User: How can a nanobody hold a site where greasy side chains lie among lysines and exposed backbone, so that it must both cover hydrocarbon and satisfy hydrogen bonds? The target is the copper chaperone PCu(A)C from Gammaproteobacteria.

Target: MKLKQMRLLLLSVVFFLSSCSNSNDSQIMITDINIIQPLPGKSISAGYFTLTNNTESLIEITKITSPDFESIQIHDSVLDEGIVKMQRIDSLQIKAKSRLVLENGGKHLMLIDKKNSSEMISLNFYEEEKLLISLKTNLTLRSK

Starting nanobody: EVQLVESGGGLVQAGGSLRLSCVASGIDISSEIMAWYRQPPGNERDWVATIGGSYTAPADSVKGRFTVSRDNAKNTLYLQMNSLEPEDTATYYCWDYLFDIWGQGTLVTVSS

Advisor: It needs to match each patch in shape and polarity. All structures and outcomes here are predicted, and none rests on a binding measurement. Numbering runs sequentially along each chain, not by an antibody scheme. Mutations are in the binder, and each candidate builds on the current lead, initially the starting nanobody.

User: Tighter or looser binding after E32M, Y55K and Y97F?

Advisor: Looser, by prediction, so the lead stays. In the starting binder, CDR1's Glu32 touches target Met86, and CDR2's Tyr55 lies against target Lys42 and Ile44. CDR3's Tyr97 nestles among target Leu39, Ala46 and Met110, hydrogen-bonding to the Ala46 backbone. The candidate cannot be placed reliably, but losing that hydroxyl or bringing two lysines together may hurt.

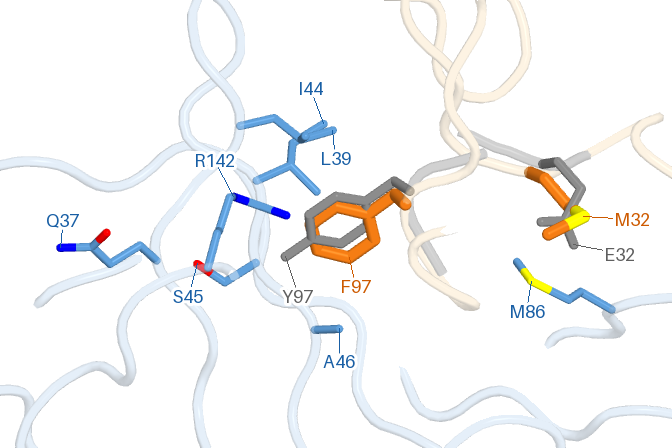
Y97F and E32M near target Leu39, Ala46 and Met86, with old side chains gray, new ones orange and target residues blue. These views use one predicted model apiece and draw its polar contacts as dashes; only those that persist from model to model count as bonds in the text.

User: Would a candidate with D28W, Y97L and F99T beat the current lead?

Advisor: Probably not; it is predicted to fall short. Binder Asp28 pairs backbones with target Val84 and touches Lys85, while binder Phe99 covers target Val84 and Gly105. The new arrangement is uncertain, though removing two CDR3 rings plausibly costs packing.

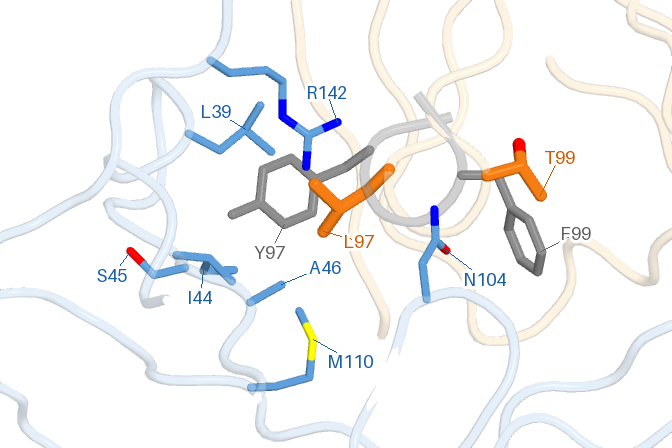
Y97L and F99T, overlaid on the lead's pose, near target Leu39, Ala46, Asn104 and Met110.

User: How do E32V, Y55F and P58V affect binding strength?

Advisor: Predicted strength increases greatly, and this becomes the current lead. Val32 still touches target Met86, and Phe55 keeps target Lys42 and Ile44, so less polar side chains may suit these surfaces. Binder position 58 has no lasting contact either way. Binder Tyr97 trades its hydrogen bonds to target Ala46 and Arg142 for packing against Met86 and His108, and binder Leu98 gains a backbone bond with target Gly105. No single mutation can take the credit.

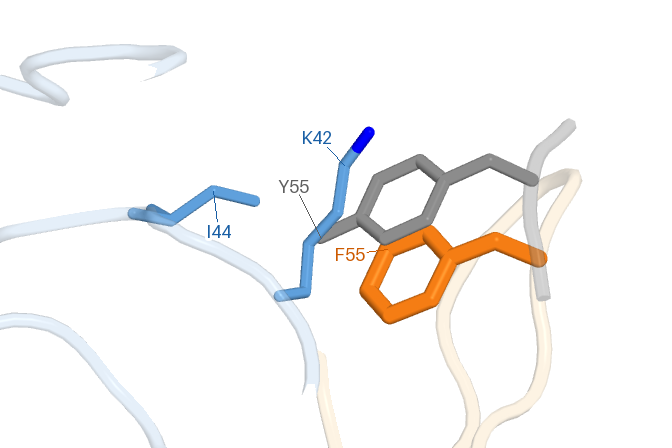
Y55F beside target Lys42 and Ile44.

User: What do A57G and F99M do to complex formation?

Advisor: It is predicted to be strongly disfavoured, so both are dropped. Binder Ala57 rests against target Gly41, and binder Phe99 against target Val84 and Gly105. No dependable structure emerges, but glycine removes a methyl group and methionine replaces a flat ring with a flexible chain, perhaps loosening both fits.

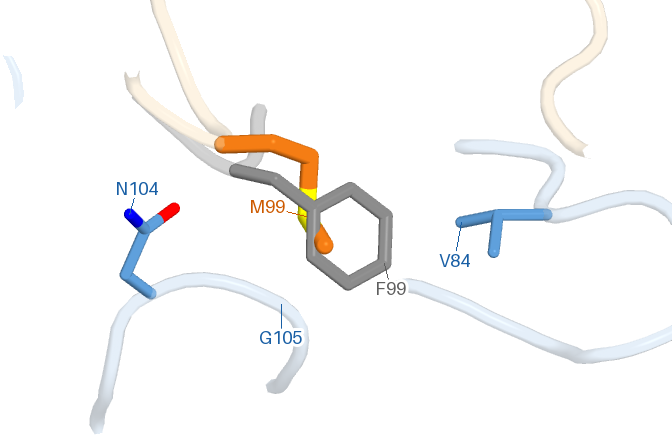
F99M near target Val84, Asn104 and Gly105.

User: Tell me what S31I and S54D do to affinity.

Advisor: They raise predicted affinity, giving a new lead. The contacts do not explain why. Binder Ser31 packs against target Lys85 and Met86 and bonds to the latter's backbone, whereas Ile31 only grazes Met86. Binder position 54 has no persistent partner before or after.

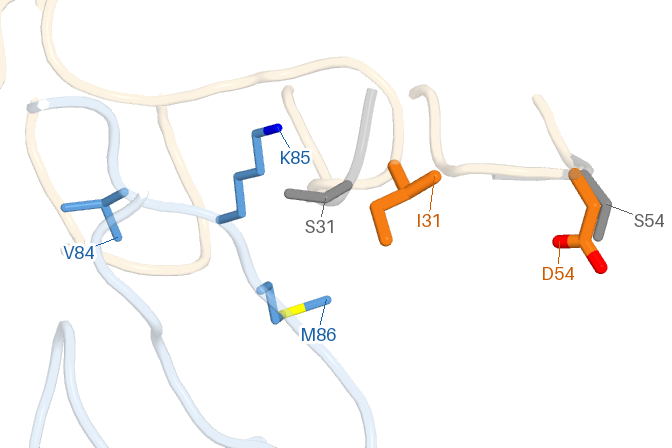
S31I and S54D with target Val84, Lys85 and Met86.

User: With I33T, Y97F and L98Q, would the binder lose grip?

Advisor: Yes, its modelled grip loosens sharply, and the lead stands. There, Ile33 meets target Leu39 and Ile44, Tyr97 hydrogen-bonds to target His108, and Leu98 lies against target Met86 and Gly105. The candidate's placement is unclear, but making two greasy contacts polar and deleting the hydroxyl could each contribute.

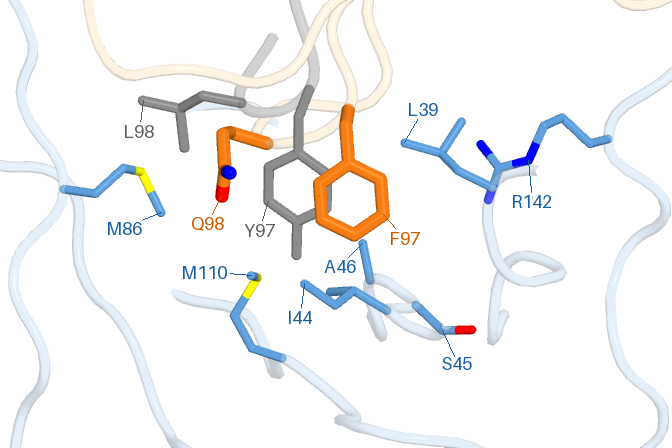
Y97F and L98Q near target Leu39, Ala46, Met86 and Met110.

User: Tighter or looser after I27Y and F99V?

Advisor: Much looser, as computed, so neither is kept. Binder Ile27 only brushes target Ile83 and Val84, while binder Phe99 covers target Val84 and Gly105. Valine may be too short to replace the ring, or tyrosine too bulky for its position; there is no trustworthy structure to decide.

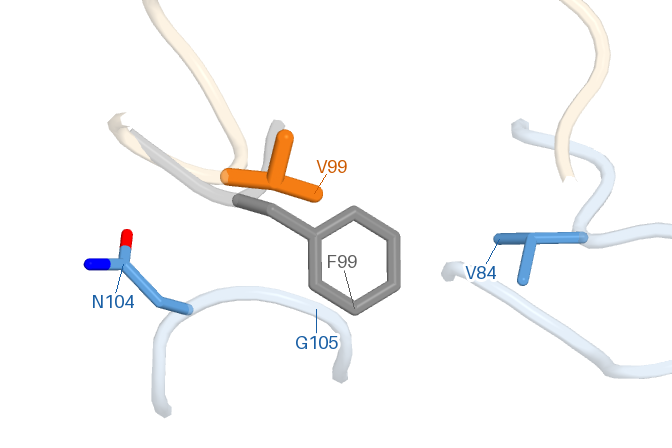
F99V near target Val84, Asn104 and Gly105.

User: If a candidate with I31S and G53S were built, would it beat the current lead?

Advisor: Most likely, yes; it is predicted to bind better and becomes the lead. Restored Ser31 regains target Lys85 and Met86, including the hydrogen bond, and binder Tyr97 again touches Met86. A small hydroxyl seems suited to this exposed strand, although binder Ser53, which like the glycine has no stable target contact, may help indirectly.

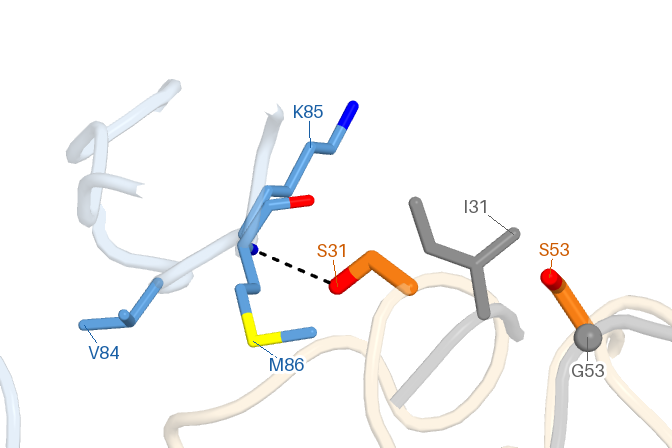
I31S and G53S with target Val84, Lys85 and Met86.

User: What is the impact of S31E and T50W on binding strength?

Advisor: Predicted strength decreases steeply, so the lead is unchanged. Where binder Thr50 hardly reaches target Pro40, Trp50 bonds to its backbone and packs against target Leu39 and Lys42. But Glu31 lacks serine's hydrogen-bond donor and only skims target Met86. Binder Ile33 and Ala57 lose target Leu39 and Gly41, and the bond to target His108 disappears. The large ring may gain contacts by displacing its neighbours.

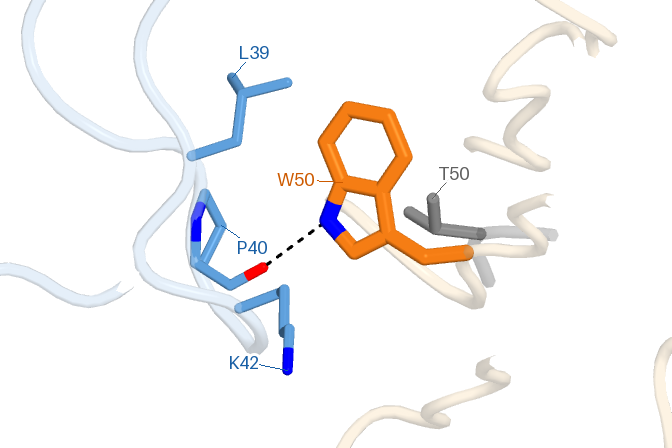
T50W beside target Leu39, Pro40 and Lys42.

User: Predict the effect of F55K and Y97L on complex formation.

Advisor: It is expected to be heavily disfavoured, and neither carries forward. The binder gives up one ring against target Lys42 and Ile44, and another among target Ala46, Met86, His108 and Met110. The new contacts are unresolved, but lysine risks charge repulsion, and leucine cannot replace tyrosine's hydrogen bond.

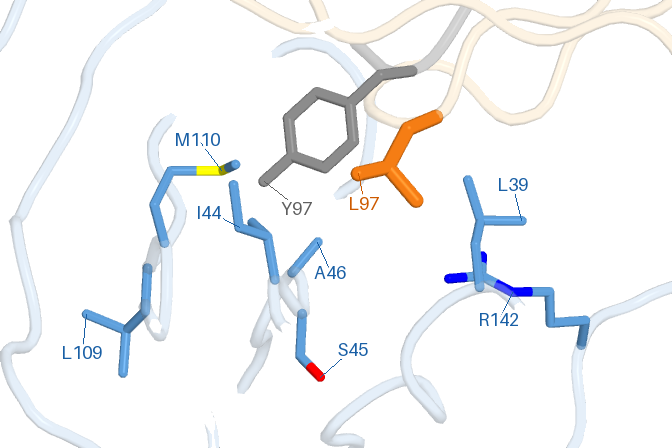
Y97L near target Leu39, Ile44, Ala46 and Met110.

User: What do Y97D and L98I do to affinity?

Advisor: They lower computed affinity greatly, so the lead remains. Binder Ile98 keeps leucine's contacts with target Met86 and Gly105. Asp97, however, abandons the tyrosine's partners and just grazes target Tyr48. That suggests a short carboxylate suits this largely nonpolar patch poorly, though neither mutation is tested alone.

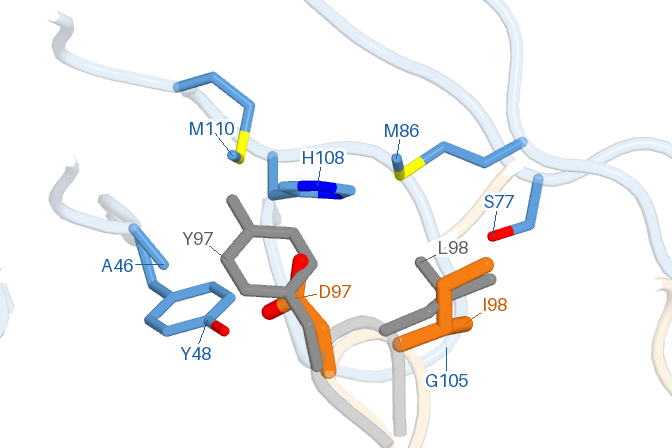
L98I and Y97D near target Tyr48, Met86, Gly105 and His108.

User: Would G26F and F99V cost the binder grip?

Advisor: Yes, its predicted grip loosens, and both are discarded. Binder Phe26 preserves glycine's backbone bond with target Val84. Val99 loses the ring's contact with that valine and scarcely reaches target Asn104 and Gly105, while binder Ser31 and Leu98 also shed packing. The smaller side chain may leave this surface underfilled.

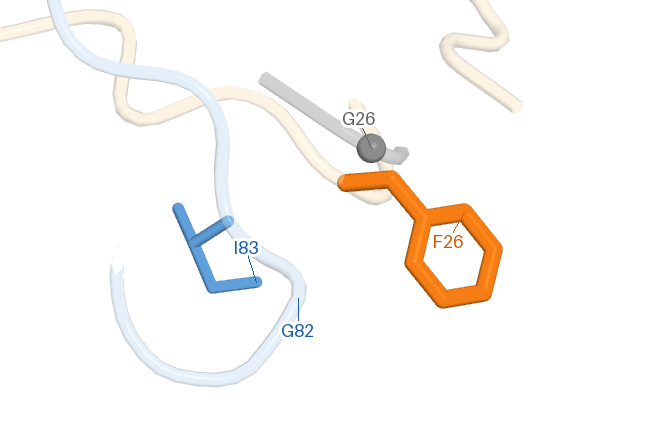
G26F near target Gly82 and Ile83.

User: Tighter or looser with V32A and F55Y?

Advisor: Far looser in the prediction, so the lead holds. Ala32 loses valine's faint touch on target Met86, while Tyr55 keeps target Lys42 and Ile44. Binder Tyr97 shifts from target Met86 toward Leu39 and Ser45, and binder Ser31 and Ile33 lose some packing. The small local changes hardly explain so large a drop; the binder may sit differently.

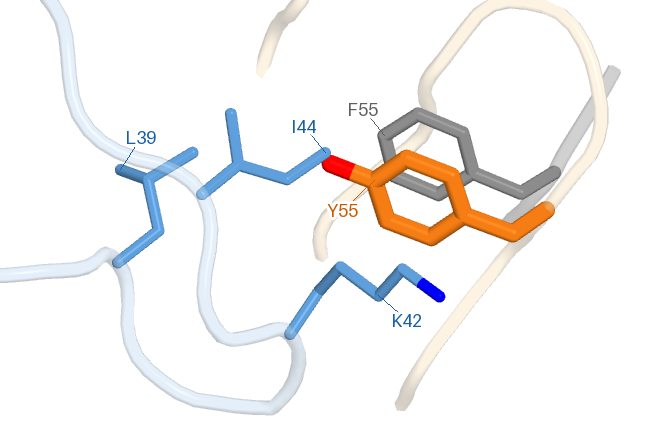
F55Y beside target Leu39, Lys42 and Ile44.

User: Would D28T, S31T and Y97F together beat the current lead?

Advisor: Probably not; modelled binding is weaker, so they are left out. Both threonines preserve the hydrogen bonds to the target backbone, but binder position 28 loses its packing against target Lys85, and position 31 against target Met86. Phe97, lacking the hydroxyl, leaves target His108 and sits against Leu39, Ile44 and Ala46. The hydroxyl may help position the ring.

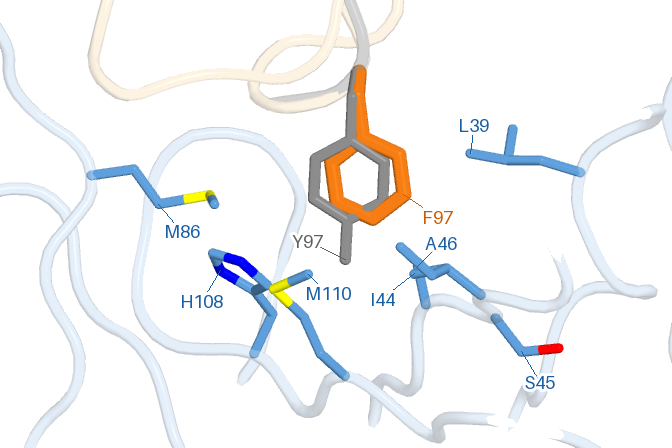
Y97F among target Leu39, Ile44, Ala46 and His108.

User: How do G26D and L98S change binding strength?

Advisor: Predicted strength falls sharply, and neither is retained. The backbone bonds to target Val84 and Gly105 survive, but Ser98 loses leucine's packing against Gly105, and binder Tyr97 lets go of target Met86 and His108. Leucine may brace its neighbour, although the new charge at binder position 26 could also matter.

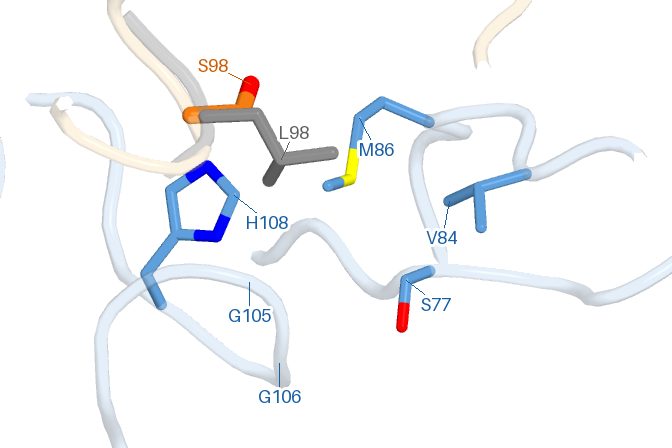
L98S near target Met86, Gly105 and His108.

User: Which design is best overall?

Advisor: The lead that emerges from I31S and G53S, which is predicted to bind far better than the start. Its net mutations are E32V, G53S, S54D, Y55F and P58V, and its interface is modelled with confidence.

Final nanobody: EVQLVESGGGLVQAGGSLRLSCVASGIDISSVIMAWYRQPPGNERDWVATIGSDFTAVADSVKGRFTVSRDNAKNTLYLQMNSLEPEDTATYYCWDYLFDIWGQGTLVTVSS

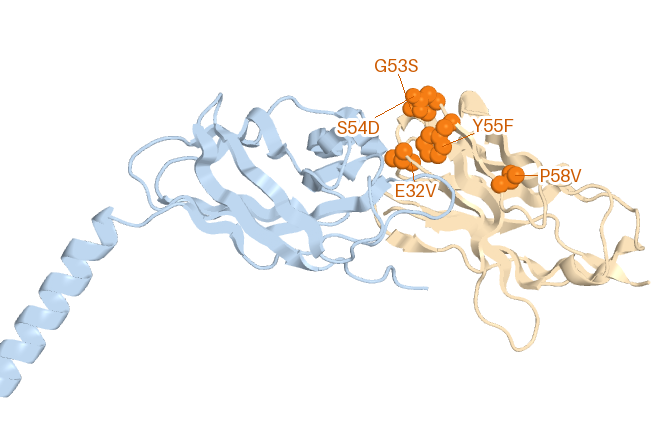
The final complex, with the target pale blue, the binder pale orange and side chains that differ from the start as orange spheres.

User: What does this target want from a binder?

Advisor: The predictions favour a bulky, mostly nonpolar CDR3: Tyr97 packing among target Ala46, Met86 and Met110 while bonding to His108, Leu98 against target Met86 and Gly105, and Phe99 over target Val84 and Gly105. In CDR1, they favour backbone pairing from Gly26 and Asp28 to target Val84, with Ser31 bonding to target Met86, although an improved candidate also carries isoleucine there.

Binder Ile33, Trp47, Phe55, Ala57 and Trp95 supply nonpolar cover for the target stretch from Leu39 to Ile44. Val32, Phe55 and Val58 are favoured as a group, as are Ser53 and Asp54, whose benefit has no visible contact behind it.

The predictions argue against replacing the CDR3 rings, making position 98 polar, placing lysine at 55, or combining tryptophan at 50 with glutamate at 31. Since the mutations come in groups, each single-position preference remains an inference.